# Fitting a nanobody to a Paramecium SUMO-like domain

The surface covered in this tutorial combines a helical stretch, where acidic side chains flank exposed hydrophobic ones, with a neighbouring loop rich in glutamine. It belongs to a Rad60/SUMO-like domain-containing protein from Paramecium, and the binder is a nanobody (VHH). All structures and binding outcomes here are computer predictions, with no laboratory measurement behind them.

Target sequence: MSIKEIPIILVCKQKEKTYNVQVNIESSIEDLIIELHPLLQPGNQQQIVLHFGNMILNSKKQFKDYNIVKGSIIDIIIYTHGGIFLN

Starting nanobody: QVQLQESGGGLVQAGGSLRLSCAASGSITSSDGMGWYRQAPGKQREFVAISLRSSTRYAGSVKGRFTISRDNAKNTVYLQMNSLEPEDTAVYYCNVFDLLNNYWGQGTQVTVSA

Predicted structure:
């Protein structure tokens, strides 16, 4: 494990799944969302959004742009929309 | 609104090849991933291959035999399947997504006979 990689916990209450993953703090939020896609297999008109506490994580930002540290818990929310877009 | 149409499935003998296509109709301004999944009878749908922005990933069971590619001018993703085995028999589904939208095709049957 490199100094730039940290362990975090991803929780998807909707799917009753928890993932323990290593993330590079210089990677983007969207990189993780893209990697989660084959694991969560969202349906049509669904999207994966990450929350850290009350914050919706901006897909264009990096993990280091947030106060995400070793052992942080990030919520995975699968949003169903009818033409309404987040971010 | 995007609609996905898979084609190229069929019956093939073990050791043979098939090329699946998935044409996306409608407006796709960007796509973050285009991929293929499959579901055999009585099993859960499983990941096969995905083309992401800067990387390509394959399930271990197909690595070296299957190749994903895409033609952006035609909004089409392909799955070249070589050295097919009876265990590859399944309905194959196309998936196209960006950060806001996620679309699934109706599926195409691939049957590999011994």
């Amino acid at each position: 494990m490199s100094i730039k990689e940290i362990p975090i916990i991803l929780v998807c209450k909707q799917k009753e799944k928890t993932y323990n993953v290593q993330v590079n703090i210089e990677s983007s939020i969207e990189d993780l969302i893209i990697e989660l896609h084959p694991l969560l297999q969202p349906g049509n008109q669904q999207q994966i959004v990450l929350h850290f506490g009350n914050m919706i994580l901006n897909s264009k930002k990096q993990f280091k742009d947030y106060n995400i540290v070793k052992g942080s818990i990030i919520d995975i929310i699968i949003y169903t929309h009818g033409g309404i877009f987040l971010n | 609104q995007v609609q996905l149409q898979e084609s190229g499935g069929g019956l093939v003998q073990a050791g043979g090849s098939l090329r699946l296509s998935c044409a996306a109709s409608g407006s796709i301004t960007s796509s973050d991933g285009m991929g293929w999944y499959r579901q055999a009878p009585g099993k859960q749908r499983e990941f096969v291959a995905i083309s992401l922005r800067s990387s390509t990933r394959y399930a271990g069971s197909v690595k070296g035999r299957f190749t994903i590619s895409r033609d952006n001018a035609k909004n089409t993703v392909y799955l070249q399947m070589n050295s097919l085995e009876p265990e590859d028999t399944a309905v194959y589904y196309c998936n196209v997504f960006d950060l806001l939208n996620n679309y699934w095709g109706q599926g195409t049957q691939v049957t590999v006979s011994a």

Residues are numbered sequentially along each chain, not by an antibody scheme. Initially, the nanobody's three binding loops (CDRs) meet the target's helical stretch around Glu30, Ile34 and His37. CDR3 also reaches the target loop at Pro42 and Gly43, while framework residues cover the target's Pro38 and Gln41. Each trial mutates the current lead, the best design so far, and is judged against it.

## Trial 1

What happens when L52Y and R53K in CDR2 are combined with N102S in CDR3?

Result: The combination is predicted to be strongly beneficial and becomes the current lead. Tyr52 keeps leucine's contact with the target's Ile34 and trades the one with Glu35 for a hydrogen bond to Glu30. Lys53 preserves arginine's salt bridge to that same glutamate.

Asn102 hydrogen-bonded to the backbone of the target's Pro42 and Gly43. The smaller Ser102 keeps the Pro42 bond, nestles against that proline and pairs its backbone with the target's Gln45. Backbone hydrogen bonds also appear from the binder's Arg45 and Leu99 to the target's Gln41 and Gln47, respectively. CDR3 seems to fit more closely, but this trial cannot credit any one mutation.

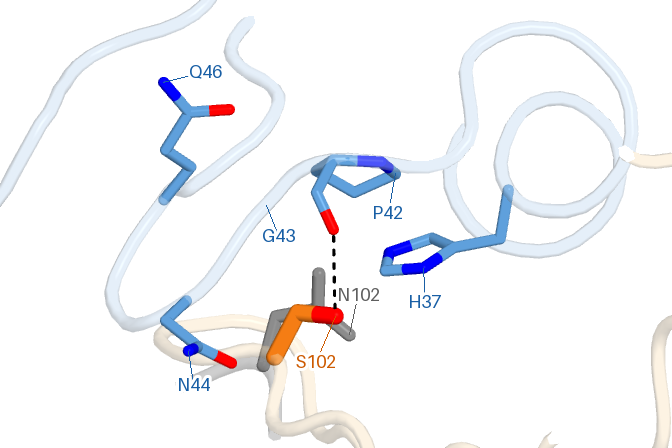
N102S beside target residues His37, Pro42, Gly43, Asn44 and Gln46, with the old side chain gray, the new one orange and the target blue. In every panel, a dashed line is a polar contact in that particular model; only those that persist from model to model count as bonds in the text.

## Trial 2

How does D98W, a bulky aromatic in place of a CDR3 acid, fare?

Result: It is predicted to be strongly deleterious. Asp98 only grazes the target's His37, yet the tryptophan variant has no reliable binding pose. So light a contact does not explain the loss; perhaps the aspartate helps shape CDR3.

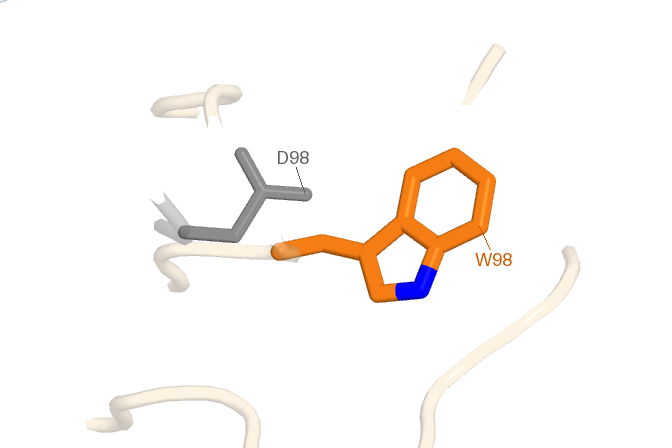
D98W laid onto the earlier design's pose, with no target residue near enough to draw.

## Trial 3

What does Y103F, which removes a hydroxyl at the end of CDR3, do?

Result: This mutation is predicted to be beneficial and joins the current lead. Tyr103 merely brushed the target's Asn44, whereas Phe103 rests against the target's Gln45. The binder's Asn101 now meets that glutamine too, although its Phe97 loses contact with the target's Ile34. Without a hydroxyl to keep solvated, the ring may settle more easily along the glutamine side chain.

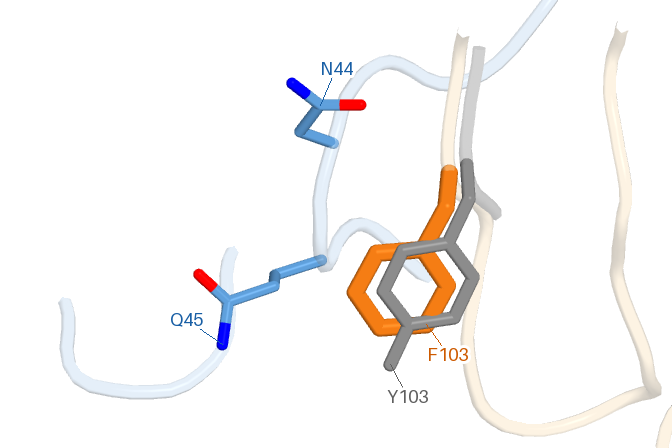
Y103F with target residues Asn44 and Gln45.

## Trial 4

What follows from S102N, which restores the original residue at this CDR3 position?

Result: The reversal is predicted to be strongly deleterious. In the current lead, Ser102 hydrogen-bonds to the backbone of the target's Pro42 and pairs backbones with its Gln45 and Gln46. With asparagine, no dependable pose emerges. The starting design accommodated asparagine, so the present arrangement may leave less room.

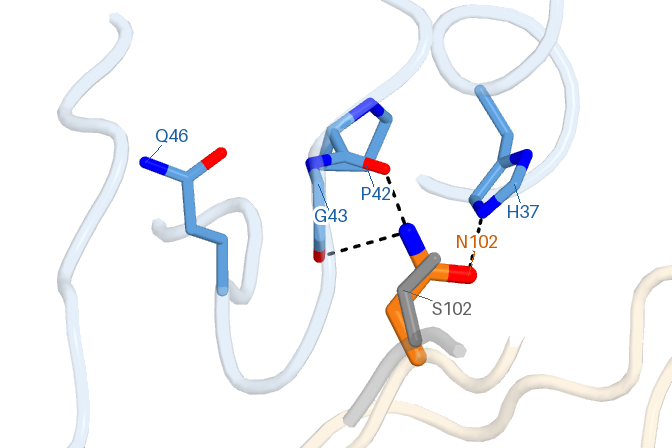
S102N near target residues His37, Pro42, Gly43 and Gln46.

## Trial 5

How does Y52H, a smaller ring in CDR2, compare?

Result: Histidine is predicted to be strongly deleterious. It still touches the target's Ile34 but loses tyrosine's hydrogen bond to Glu30, probably for lack of reach. The binder's Phe97 regains the target's Ile34, while Asn101 leaves the target's Gln45. Tyrosine appears to suit this spot by serving a hydrophobic and an acidic neighbour at once.

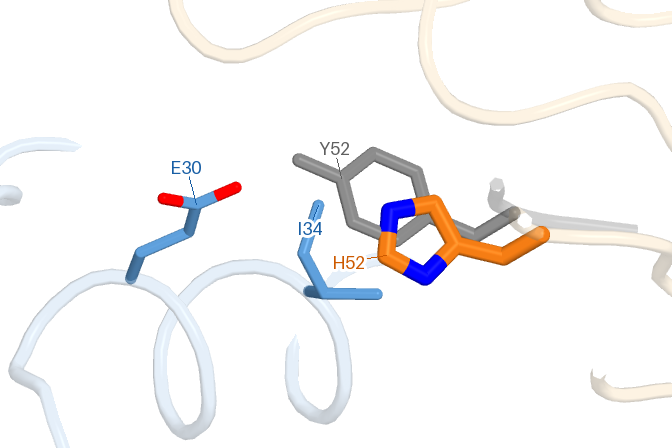
Y52H with target residues Glu30 and Ile34.

## Trial 6

What is the effect of S102A, which takes away serine's hydroxyl?

Result: The change is predicted to be deleterious, though less so than asparagine. Ala102 still lies against the target's Pro42 and pairs with the Gln45 backbone, but the hydrogen bonds to Pro42 and Gln46 disappear. The binder's Asn101 also loses its contact. Small size seems to preserve the fit, with the hydroxyl adding an anchor.

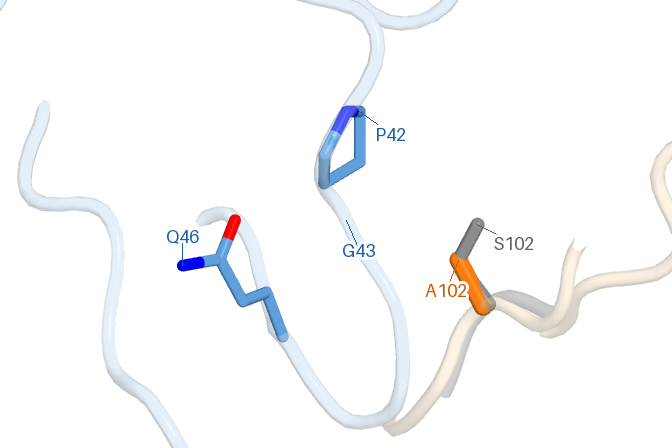
S102A near target residues Pro42, Gly43 and Gln46.

## Trial 7

What if CDR3 receives L99Q, N101H and S102Q together?

Result: The set is predicted to be strongly deleterious, and the binder cannot be placed with confidence. In the current lead, Leu99 covers the target's Glu30, Ile33 and Ile34, while Asn101 and Ser102 engage the target loop. A polar group on the isoleucines or crowding near the target's Pro42 could be responsible, but the mutations cannot be separated.

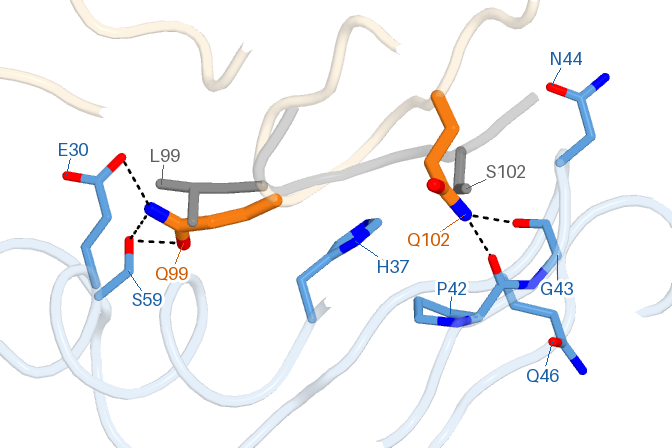
L99Q and S102Q among target residues including Glu30, His37, Pro42 and Gln46.

## Trial 8

What does L100Q, a polar replacement for a CDR3 leucine, change?

Result: It is predicted to be neutral, so the current lead keeps Leu100. Both residues hydrogen-bond to the target's His81 through their own backbone, which probably explains why the side chain matters little in this swap.

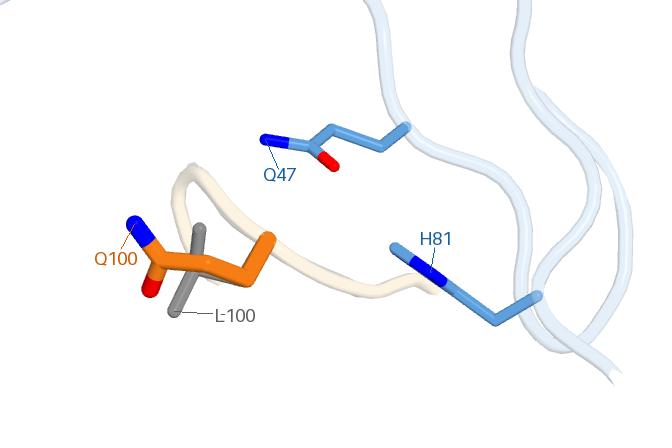
L100Q with target residues Gln47 and His81.

## Trial 9

What about L99A, which shortens the preceding leucine?

Result: This truncation is predicted to be strongly deleterious. Ala99 retains the target's Ile33 but loses Glu30, Ile34 and the backbone hydrogen bond to Gln47. The binder's Lys53 also gives up its salt bridge, and Asn101 and Ser102 lose their links to the target's Gln45. Renewed contact between the binder's Phe97 and the target's Ile34 does not compensate. Leucine likely seats the whole loop by filling this hydrophobic patch.

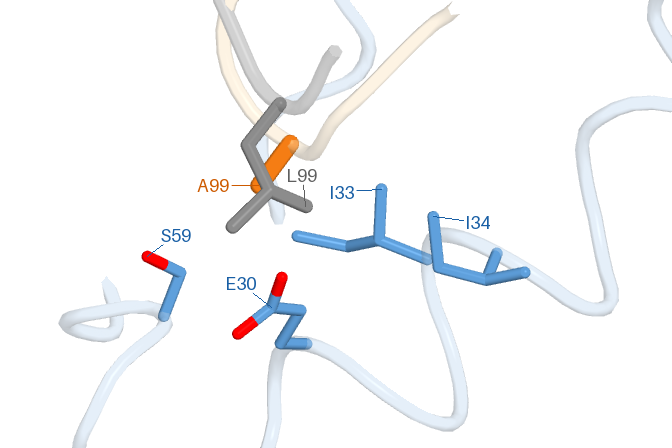
L99A with target residues Glu30, Ile33, Ile34 and Ser59.

## Trial 10

How does L99P, which puts a rigid ring at that position, fare?

Result: Proline is predicted to be strongly deleterious. It touches the target's Glu30 and Ile34, and the binder's Phe97 regains Ile34, but the Ile33 contact and the backbone bond to the target's Gln47 vanish. Like alanine, proline covers only part of the patch, and it also lacks a backbone NH to donate.

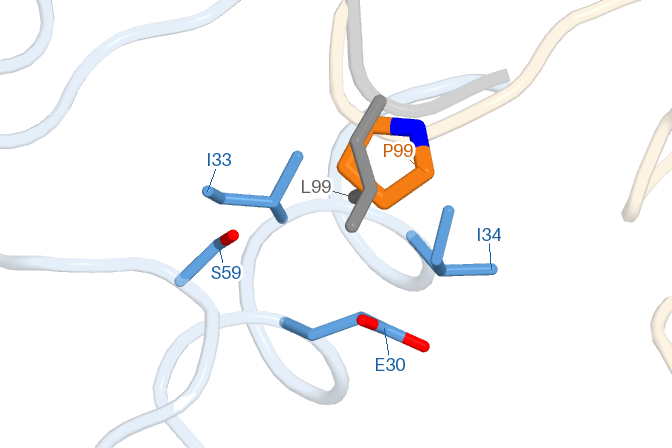
L99P with target residues Glu30, Ile33, Ile34 and Ser59.

## Trial 11

What happens when T29S in CDR1 accompanies L99A and L100D in CDR3?

Result: Together they are predicted to be strongly deleterious. Binder position 29 makes no lasting contact either way. Asp100 keeps the backbone bond to the target's His81 and adds a hydrogen bond to Gln47, but Ala99 loses leucine's links to the target's Ile34 and Gln47. The binder's Tyr52 and Lys53 switch from the target's Glu30 to Asp31. L99A, already costly alone, is a plausible cause, and the new polar contacts do not rescue it.

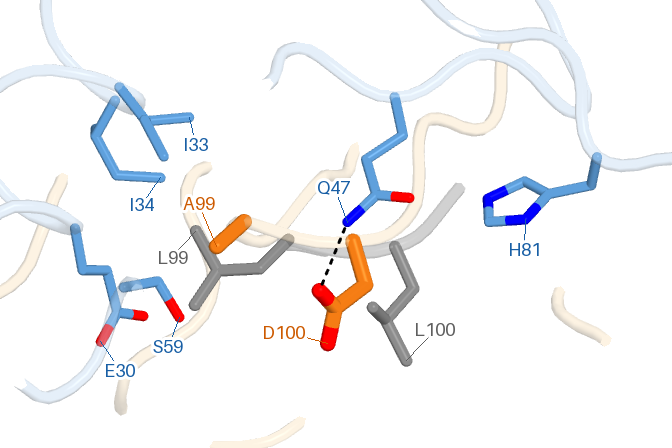
L99A and L100D with target residues including Glu30, Ile33, Ile34, Gln47 and His81.

## Trial 12

What comes of combining T29S with S102G and F103Y in CDR3?

Result: This variant is predicted to be strongly deleterious. Ser29 again has no stable partner. Gly102 keeps only the backbone pairing with the target's Gln45, losing Pro42 and Gln46. Tyr103 leaves the target's Gln45 and just skims Asn44. Both CDR3 mutations may loosen the hold on the target loop, though their shares are unknown.

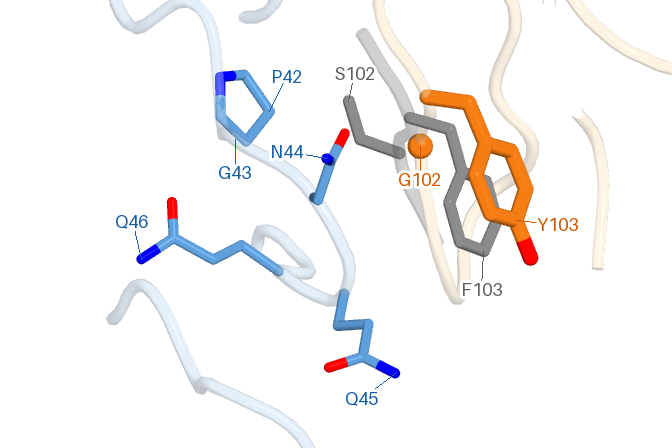
S102G and F103Y along target residues Pro42 to Gln46.

## Trial 13

What does F97T, a small polar residue at the start of CDR3, do?

Result: It is predicted to be strongly deleterious, leaving no trustworthy pose. Phe97 lies against the target's His37, and threonine probably cannot replace that broad aromatic surface.

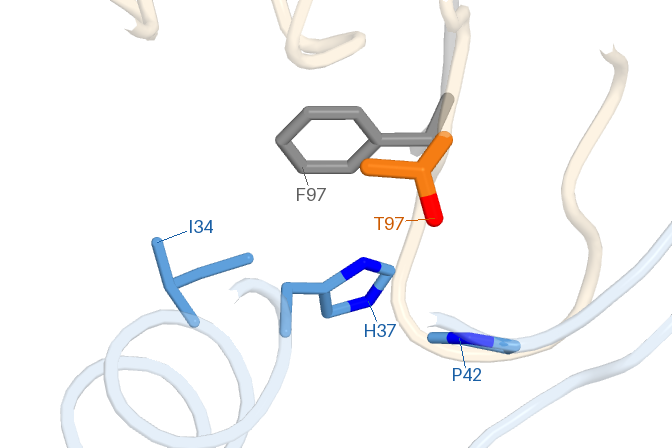
F97T laid onto the earlier design's pose, near target residues Ile34, His37 and Pro42.

## Trial 14

How do I50L and Y52Q in CDR2 fare alongside S102V in CDR3?

Result: The trio is predicted to be strongly deleterious, and its placement is uncertain. Ile50 only lightly touches the target's Pro38, but the other mutations remove the ring that spans the target's Glu30 and Ile34 and the hydroxyl that bonds to its Pro42. Either loss would fit earlier trials, though neither is isolated here.

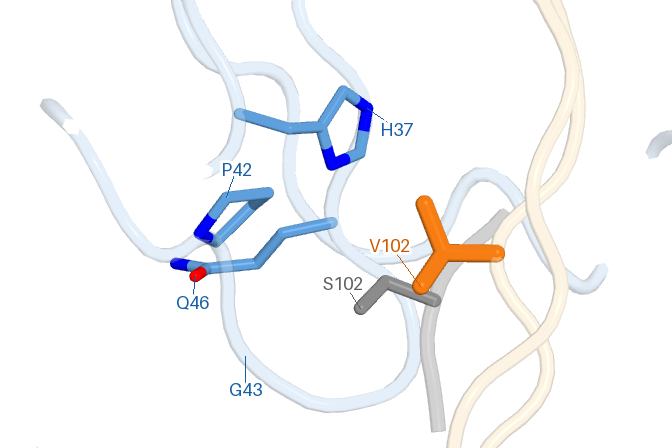
S102V near target residues His37, Pro42, Gly43 and Gln46.

## Trial 15

What about S102Y, which carries the hydroxyl on a larger side chain?

Result: Tyrosine is predicted to be strongly deleterious, with no convincing pose. Serine's hydroxyl sits close to the main chain, allowing it to bond to the target's Pro42 while the backbones pair. An intervening ring would likely force the chains apart.

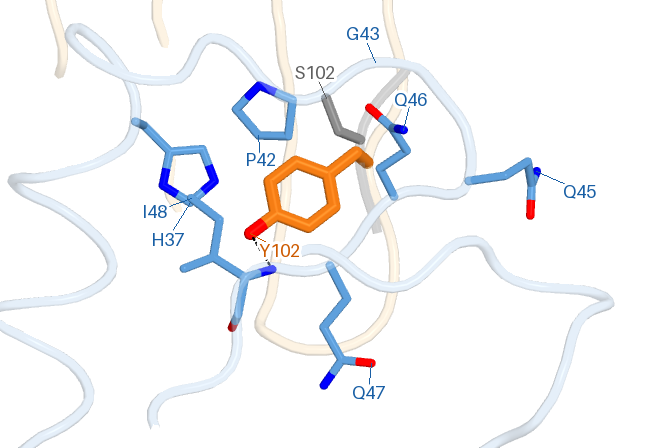
S102Y among target residues including His37, Pro42, Gln45, Gln46 and Ile48.

## Trial 16

What is the effect of D98S, a small uncharged residue in CDR3?

Result: This mutation is predicted to be strongly deleterious, and no pose is well supported. Losing a glancing contact with the target's His37 does not account for that. Since serine and tryptophan both fare poorly, bulk alone is an unlikely explanation, and Asp98 may instead support the loop's conformation.

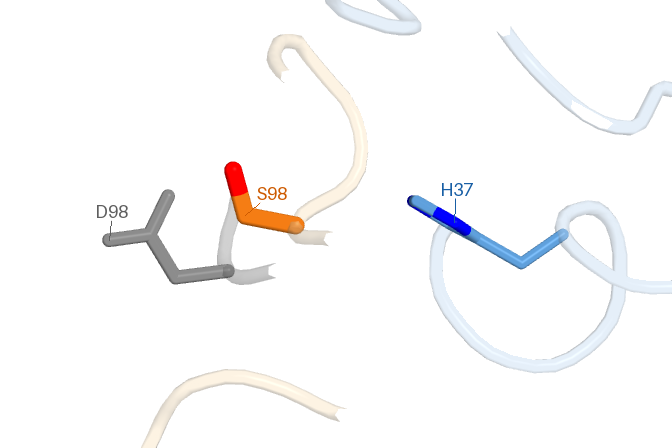
D98S laid onto the earlier design's pose, beside target residue His37.

## What this target wants from a binder

The best design overall comes from trial 3 and carries L52Y, R53K, N102S and Y103F. It is predicted to bind far better than the starting nanobody, with a confidently modelled interface.

Final nanobody: QVQLQESGGGLVQAGGSLRLSCAASGSITSSDGMGWYRQAPGKQREFVAISYKSSTRYAGSVKGRFTISRDNAKNTVYLQMNSLEPEDTAVYYCNVFDLLNSFWGQGTQVTVSA

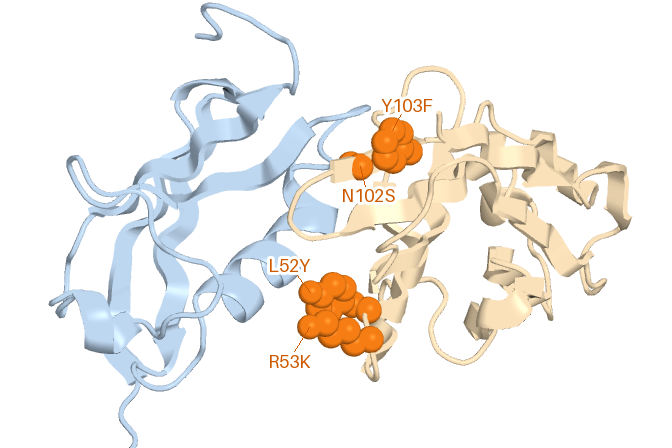
The final complex, with the target pale blue, the binder pale orange and the side chains that differ from the start as orange spheres.

On the helical stretch, the predictions favor a full-sized hydrophobic Leu99 over the target's Ile33 and Ile34, an aromatic Phe97 against its His37, and Tyr52 spanning its Ile34 and Glu30. The binder's Lys53 and Arg57 form salt bridges with the target's Glu30 and Glu35, respectively, although Lys53 also lies near the like charge of the target's Lys60.

Along the target loop, they favor close backbone pairing, with a small hydroxyl-bearing Ser102 at the target's Pro42 and Phe103 against its Gln45. The framework residues Tyr37, Arg45, Phe47 and Trp104 cover the target from Pro38 to Asn44, but were never varied.

Binder position 100 tolerates glutamine as well as leucine. The predictions argue against shortening Leu99, enlarging Ser102 or removing its hydroxyl, shrinking the rings at positions 52 and 97, and replacing Asp98, however little it touches the target.